User: The target is the transcriptional regulatory protein Ros from Alphaproteobacteria.

Target sequence: MPEEDFKNIDNLIQLTADVVSAYVSNNPVPVGDLSALIGQVHEALKGTAAGRVSAQEPTVLTPAVPIRKSVTPDYIISLEDGKKFKSLKRHLSTHYGLSPSEYRAKWGLPADYPMVAPNYAAARSALAKTMGLGRKPKEPEISAPEKRSRKKVPA

Starting minibinder: GQAERDARFAAKVYLYLQIIEKIFKRIAKLPNPTPQAVEGLMKYGRQLMAELRRRGIPISRRTRRQFRRAMKTGRRALRIVRAMKRAQALASGQ

Here is the predicted structure of the unmutated complex.
């Protein structure tokens, strides 16, 4: 037990091999799926072997900003990348393929977590009332995600 | 940066080659002969090494040694599993 740091890694390798060997002996697995199989088994056993991780250690999703600070009156900060938007819906759909409900589920957000900054929603609603026709402002997409050009920064 | 990402990938390759070697040893002891699984795992090990080369990541002596050991173990496992399949075919003549 005192030196389990190194023996735990070796034990995980052995246990992963036990599970994967038994599985592939009874189930055909295409070569393309072997990476996922080995990785998923290893990660699952690693979480169990850590003992007291909350019963499992899924990849802890770390938001780009604290969730409580992600909503401001004038903008919402995307938890995916830390960028500011007046409306998240299009950004999430276009760049992450996430609906609002999937985004809320991914980050553990309440069902009433806004997709539109409060002041922007109020201004849009006030404008629609002023027009008397229910027409919506057309401008909200100026915050379309312009990526940080430095995401492709070379080393 | 890039060097750190490369080092993490190289460490993953080394880890997976160790796992693959242990899988070969276990498959050779199981009663169900599965030459296709052994062949697939050997191909996967070669793909891991090829990916290091395609990324331009230096292959450490330890990783190269582990790869050679895994492939040797795989070839032995494949021979054993094929012999078991031949024996099963002969025994099922009735």
């Amino acid at each position: 037990m005192p030196e389990e740091d190194f023996k735990n890694i070796d034990n995980l390798i052995q246990l992963t091999a036990d599970v994967v060997s038994a599985y592939v002996s009874n189930n055909p697995v295409p070569v393309g799926d072997l990476s996922a199989l080995i990785g998923q088994v290893h990660e699952a056993l690693k979480g169990t072997a850590a003992g007291r991780v909350s019963a499992q250690e899924p990849t802890v999703l770390t938001p780009a900003v604290p969730i409580r600070k992600s909503v401001t009156p004038d903008y919402i900060i995307s938890l995916e990348d830390g960028k500011k938007f007046k409306s998240l819906k299009r950004h999430l759909s276009t760049h992450y393929g996430l609906s609002p409900s999937e985004y809320r589920a991914k980050w553990g957000l309440p069902a009433d977590y806004p997709m539109v900054a409060p002041n922007y929603a109020a201004a849009r609603s006030a404008l629609a009332k002023t027009m008397g026709l229910g027409r919506k402002p057309k401008e909200p997409e100026i915050s379309a995600p312009e990526k940080r050009s430095r995401k492709k920064v070379p080393a | 940066g890039q060097a750190e990402r490369d080092a993490r990938f190289a460490a993953k390759v080394y880890l997976y080659l160790q796992i693959i070697e242990k899988i070969f040893k276990r498959i050779a002891k199981l009663p169900n002969p599965t030459p296709q699984a052994v062949e697939g795992l050997m191909k996967y090990g070669r793909q891991l090494m090829a990916e290091l080369r395609r990324r331009g990541i230096p292959i450490s002596r330890r990783t190269r040694r582990q790869f050679r050991r895994a492939m040797k173990t795989g070839r032995r496992a494949l021979r054993i599993v094929r012999a078991m399949k031949r024996a099963q075919a002969l025994a099922s003549g009735q």

All structures and mutation outcomes here are computed predictions, not measurements.

Does mutating the binder from R to V at position 26 and L to P at position 30 make it stick better?

Reply: No, predicted binding is far worse. In the starting binder, R26 on helix 1 forms a salt bridge with target D18 and a hydrogen bond to target Q14, while loop residue L30 rests against target S21. Valine can form neither polar link, and proline may distort the loop, but the variant has no reliable modelled pose to show which matters.

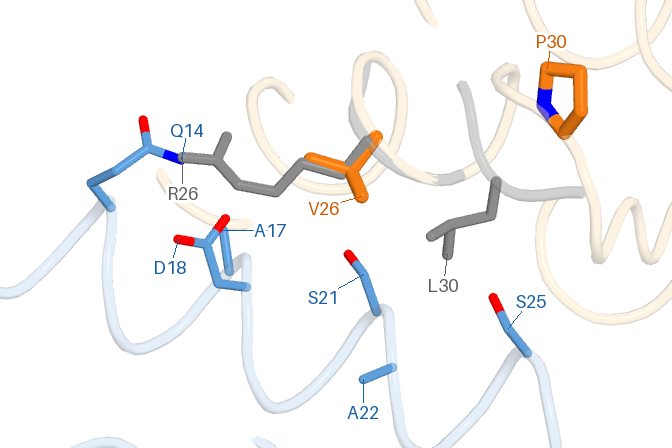
R to V at position 26 and L to P at position 30, with old side chains gray, new ones orange, and target residues including Q14, D18 and S21 blue. Here and below, any dashes link polar atoms that lie close in one sampled model; only those that persist from model to model count as bonds in the text.

User: If we introduce P to A at position 33, L to F at position 41 and Y to L at position 44, should we expect improvement?

Reply: Yes, a large improvement is expected, and this variant becomes the running best. On binder helix 2, L41 meets only target L34, whereas F41 reaches target V20, V24, L34 and I38. Binder L44 stays against target L34 and S35 but gives up tyrosine's hydrogen bond to S35 and contact with I38. Binder A33 grazes target S25, and binder R26 loses its bond to target Q14. The phenyl ring filling a hydrophobic patch plausibly outweighs the losses, though no mutation is tested alone.

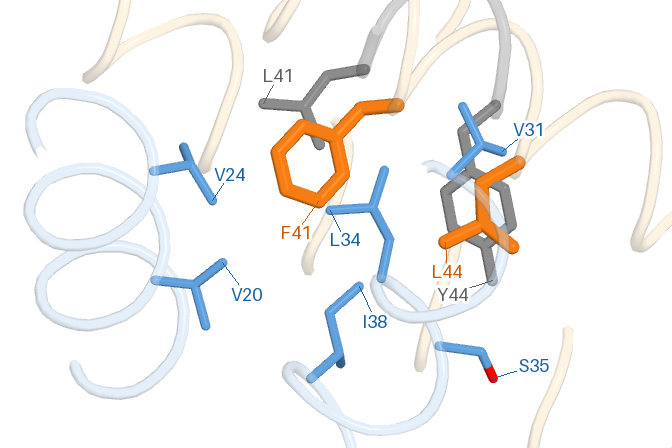
L to F at position 41 and Y to L at position 44, beside target V20, V24, L34, S35 and I38.

User: Would adding L to H at position 15 and A to Y at position 33 improve the running best?

Reply: No, a large setback is predicted, with no dependable pose. Binder L15 lies against target I13 and H42, where a more polar histidine may fit poorly. Tyrosine could also crowd the binder's loop near target S25.

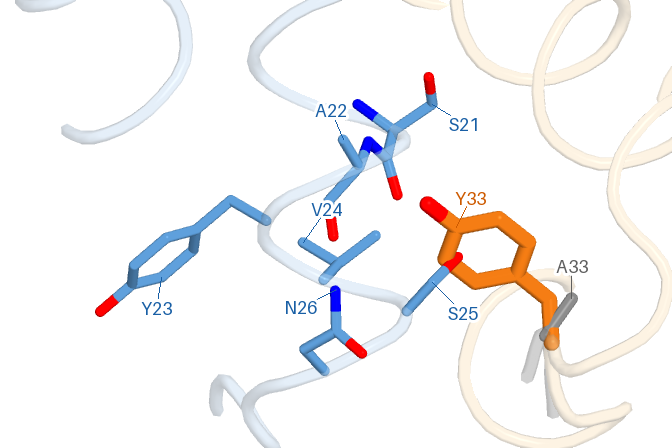
A to Y at position 33, overlaid on the earlier pose near target V24, S25 and N26.

User: Is complex formation favoured or disfavoured by K to L at position 22 and I to L at position 23?

Reply: Strongly disfavoured in the prediction, which cannot place the binder reliably. Binder K22 only skims the target, but binder I23 nestles among target A17, V20, S21 and I38. Leucine is similarly hydrophobic but branches differently, so shape may matter there.

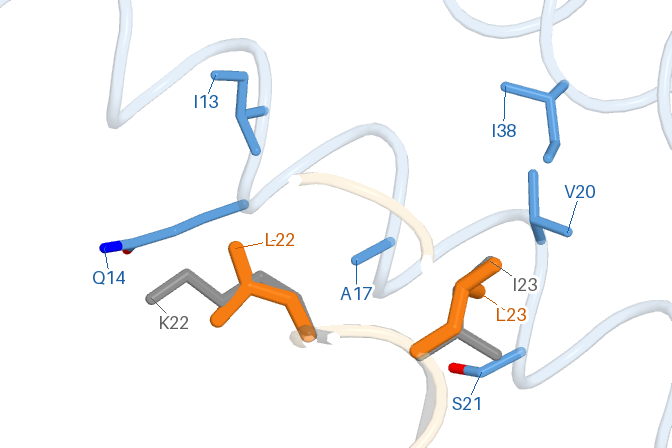
K to L at position 22 and I to L at position 23, facing target Q14, A17, V20 and I38.

User: Do K to M at position 12, L to I at position 30 and L to F at position 44 make a weaker binder?

Reply: Yes, a much weaker one is predicted. Beforehand, binder K12 has no steady contact, L30 touches target S21 and S25, and binder L44 meets target L34 and S35. The variant lacks a trustworthy pose, so the contacts leave the cause open.

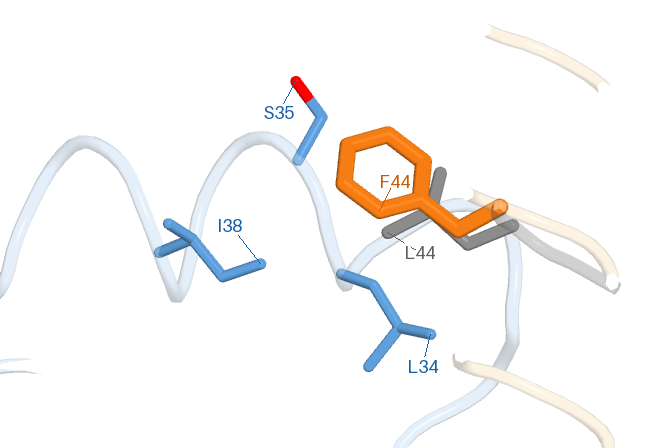
L to F at position 44, next to target L34, S35 and I38.

User: With Y to N at position 16, R to Y at position 26 and I to L at position 27, does the binder hold on as well?

Reply: No, it is predicted to hold on far less well. Binder Y16 hydrogen-bonds to the backbone of target S35 and G39 and leans on I38, which the shorter asparagine only brushes. Binder Y26 still touches target A17 and D18 but has no charge for the salt bridge. Binder L27 keeps the contact with target S21, so the other two mutations look more costly.

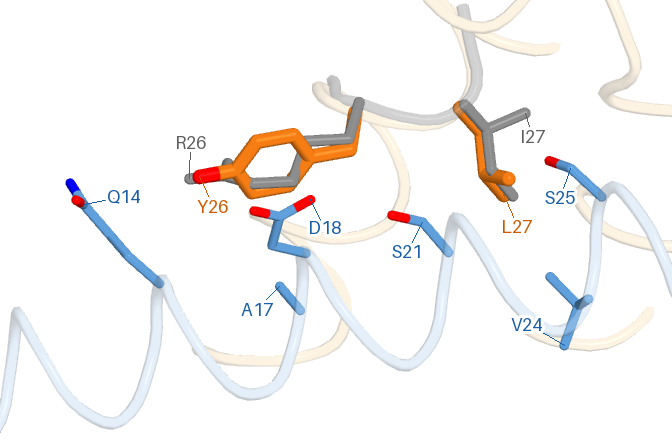
R to Y at position 26 and I to L at position 27, near target A17, D18 and S21.

User: Does it stick better with Y to W at position 16, I to S at position 23 and A to T at position 37?

Reply: No, predicted binding is much worse, and no clear pose emerges. Tryptophan lacks the hydroxyl of binder Y16, serine removes hydrophobic bulk facing target V20 and I38, and threonine enlarges a small residue against target V24. Any of these could contribute.

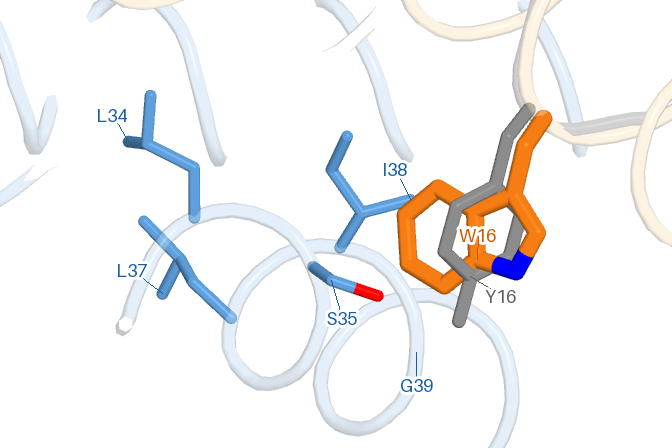
Y to W at position 16, overlaid on the earlier pose by target S35, I38 and G39.

User: Should we expect improvement from Q to T at position 18, K to A at position 22 and L to K at position 30?

Reply: No, expect no meaningful change, so the running best stays. Binder T18 keeps the contact with target I13, and binder A22 skims the surface as lysine does. Binder K30 loses leucine's contacts with target S21 and S25. The binder regains a hydrogen bond to target Q14 and drops one to target N26, so small changes may cancel.

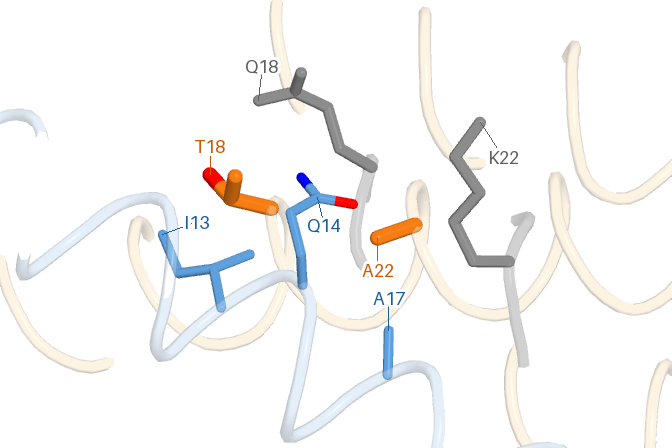
Q to T at position 18 and K to A at position 22, opposite target I13, Q14 and A17.

User: Would switching to the variant with I to V at position 23 and F to V at position 41 be an improvement?

Reply: No, it is a large predicted setback. Binder V23 retains target A17, V20 and S21 but no longer reaches I38. Binder V41 merely grazes target L34, giving up the patch that phenylalanine covers. Both remain hydrophobic, which suggests they are too short.

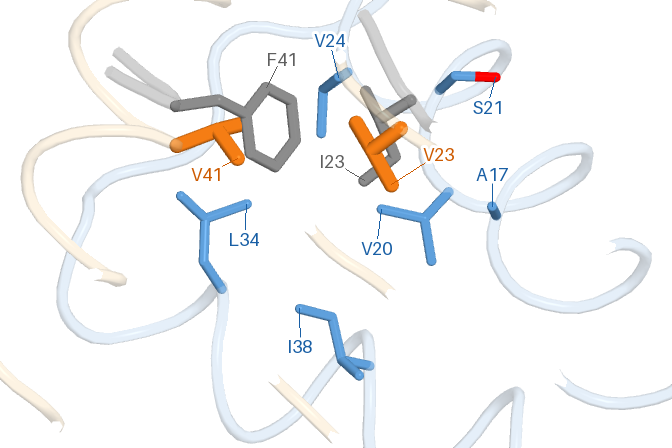
I to V at position 23 and F to V at position 41, around target V20, V24, L34 and I38.

User: Do Y to I at position 16, Q to Y at position 18 and I to L at position 19 favour or disfavour the complex?

Reply: They are predicted to disfavour it heavily, leaving the pose uncertain. Isoleucine cannot replace the side-chain hydrogen bonding of binder Y16. Binder I19 fits among target I13, T16, A17, I38 and H42, where altered branching may be awkward, and the new tyrosine adds bulk beside target I13.

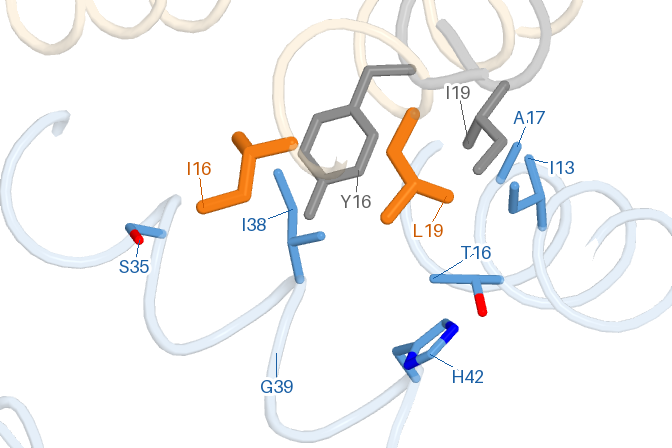
Y to I at position 16 and I to L at position 19, with target I13, S35, I38 and H42.

User: Is the binder weaker with L to Q at position 15, A to N at position 33 and Q to L at position 47?

Reply: Yes, far weaker by prediction, with no settled pose. Binder A33 and Q47 only brush target S25 and V31, respectively. Replacing binder L15 with a polar amide against target I13 and H42 seems the likelier cause, though it is not isolated.

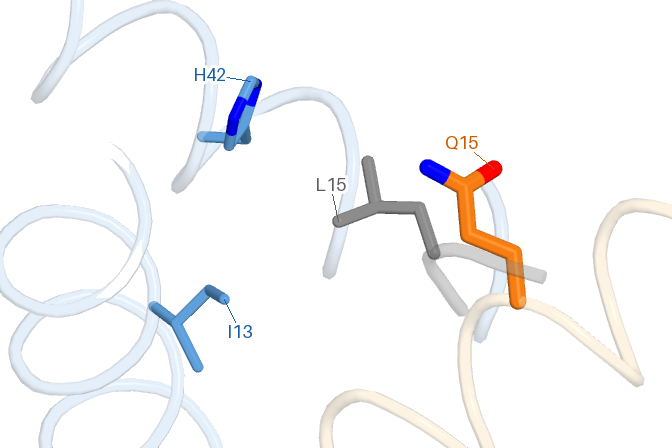
L to Q at position 15, beside target I13 and H42.

User: Does a variant with I to V at position 19 and F to Q at position 41 still hold on as well?

Reply: No, its predicted hold is far poorer, and its placement is unreliable. Valine trims the closely surrounded binder I19, while glutamine puts a polar group where binder F41 covers target V20, V24, L34 and I38. Hydrophobic packing probably suffers on both binder helices.

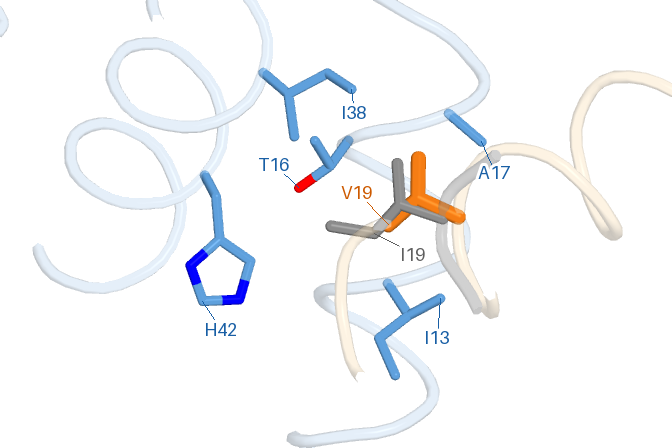
I to V at position 19, overlaid on the earlier pose among target I13, T16, I38 and H42.

User: Do K to Q at position 22 and I to L at position 27 make it stick better?

Reply: Yes, predicted binding improves, and both mutations join the running best. Binder Q22 settles against target Q14, which lysine only skims, and binder R26 recovers its hydrogen bond to that residue. Binder L27 touches target S21 just as isoleucine does. A better fit around target Q14 may explain the gain, though either mutation could produce it.

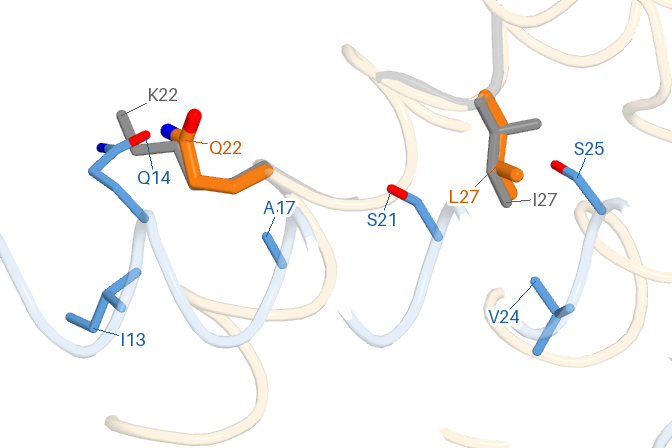
K to Q at position 22 and I to L at position 27 near target Q14 and S21, with the old binder overlaid on the new pose.

User: If we introduce I to W at position 19, L to H at position 27 and N to Y at position 32, should the binder improve?

Reply: No, expect a steep decline, without a credible pose. Tryptophan may overfill the space that binder I19 occupies between target I13 and I38. Histidine changes the side chain against target S21, and tyrosine removes the loop amide that hydrogen-bonds to target N26.

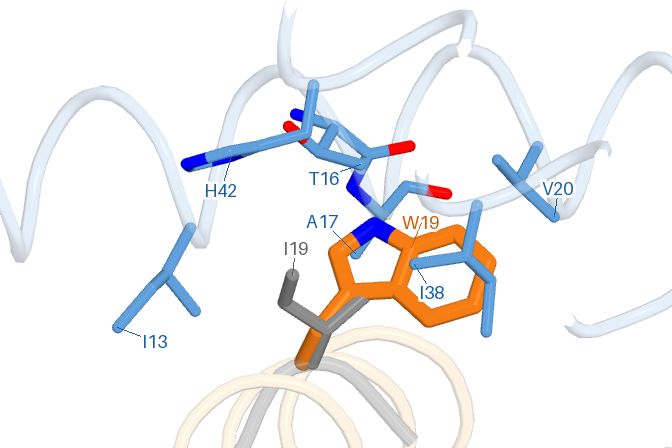
I to W at position 19, overlaid on the earlier pose amid target I13, T16, I38 and H42.

User: Would I to V at position 19 with A to R at position 37 improve on the running best?

Reply: No, the prediction is a major setback with an unresolved pose. Valine again shortens binder I19, and a long, charged arginine probably fits badly where binder A37 meets hydrophobic target V24. Both variants with this valine fare poorly, but each carries another suspect mutation.

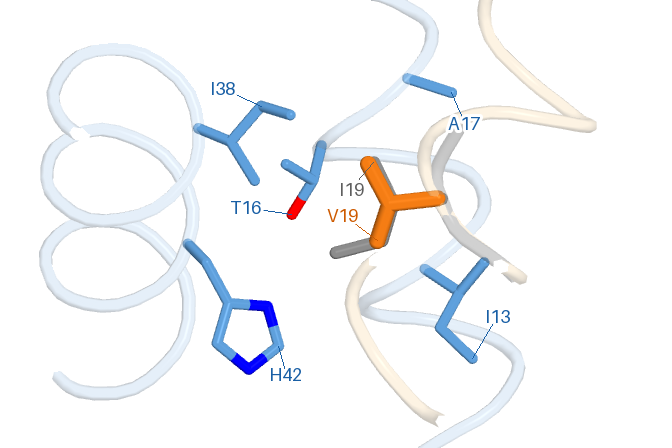
I to V at position 19, superimposed on the earlier pose with target I13, T16, A17, I38 and H42.

User: Is complex formation favoured or disfavoured by Q to T at position 18, Q to A at position 22 and L to K at position 30?

Reply: Neither; predicted formation is about the same, and the running best stands. Binder T18 still meets target I13, and binder K30 lies along target S21 and A22. Alanine loosens the contact with target Q14, and binder N32 loses its bond to target N26, suggesting that neither interaction is essential.

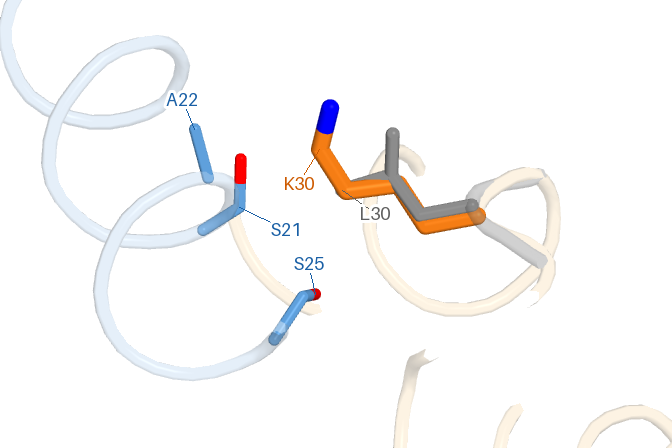
L to K at position 30, alongside target S21, A22 and S25.

User: Do R to H at position 26 and L to F at position 27 weaken the binder?

Reply: Yes, it is predicted to be weaker. Binder H26 still touches target A17, D18 and S21, but loses the salt bridge to D18 and the hydrogen bond to Q14. Binder F27 additionally reaches target V24, and binder Q22 now hydrogen-bonds to target Q14. These gains apparently fall short of replacing arginine's charge and reach.

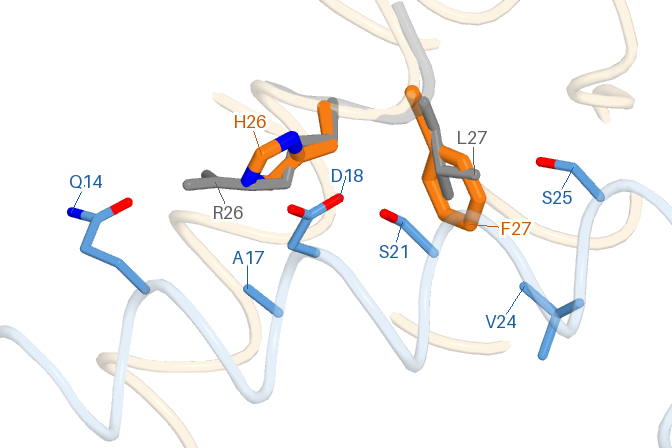
R to H at position 26 and L to F at position 27, facing target Q14, D18, S21 and V24.

User: With L to I at position 30, G to N at position 40 and L to V at position 44, does it hold on as well?

Reply: Yes, about as well in the prediction, so the running best is unchanged. Binder I30 stays against target S21, and binder N40 rests on target V31, which glycine hardly reaches. Binder V44 keeps target L34 but loses S35. This hints that the earlier variant with isoleucine at position 30 suffers from its other mutations, although the backgrounds differ.

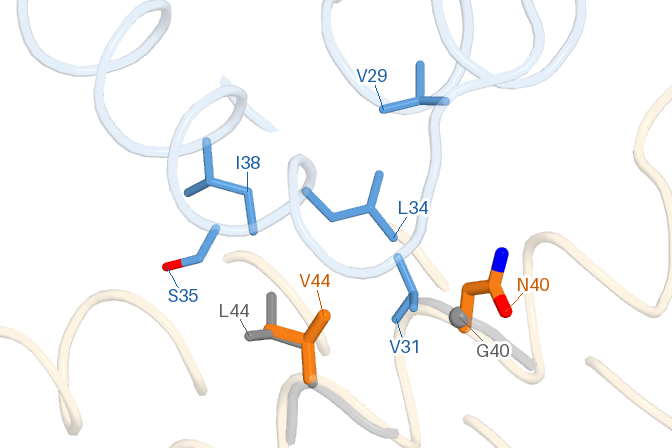
G to N at position 40 and L to V at position 44, near target V31, L34 and S35.

User: Which design ranks best overall, and what does this target want from a binder?

Reply: The best carries P to A at position 33, L to F at position 41, Y to L at position 44, K to Q at position 22 and I to L at position 27. It ranks far above the start and has a confidently predicted interface.

Its sequence is: GQAERDARFAAKVYLYLQIIEQIFKRLAKLPNATPQAVEGFMKLGRQLMAELRRRGIPISRRTRRQFRRAMKTGRRALRIVRAMKRAQALASGQ

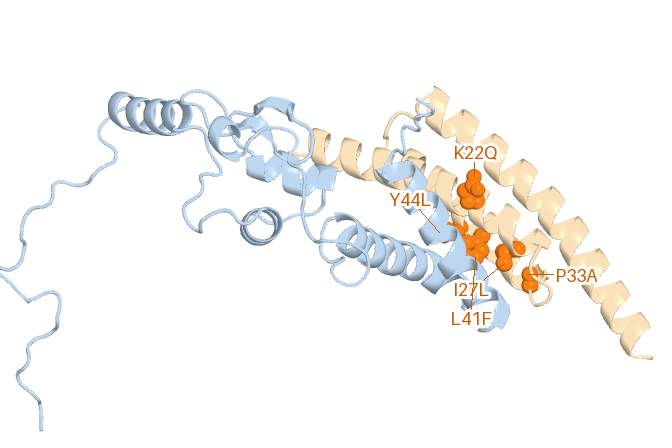
The final complex, with the target pale blue, the binder pale orange, and side chains that differ from the start as orange spheres.

The predictions favour a closely fitted hydrophobic centre: binder L15, I19 and I23 over target I13, A17, V20, I38 and H42, and a large ring at binder position 41 across target V20, V24, L34 and I38. Around it, they favour a small binder A37 against target V24, binder Y16 bonding to the target backbone, and binder R26 pairing with target D18. Binder positions 18, 22, 30, 40 and 44 accept some variation.

Because the mutations come in groups, these preferences are inferences. They argue against polar residues at binder positions 15, 23 and 41, resizing or rebranching the central isoleucines, shrinking F41, enlarging A37, and giving up the hydrogen bonding of Y16 or the charge of R26.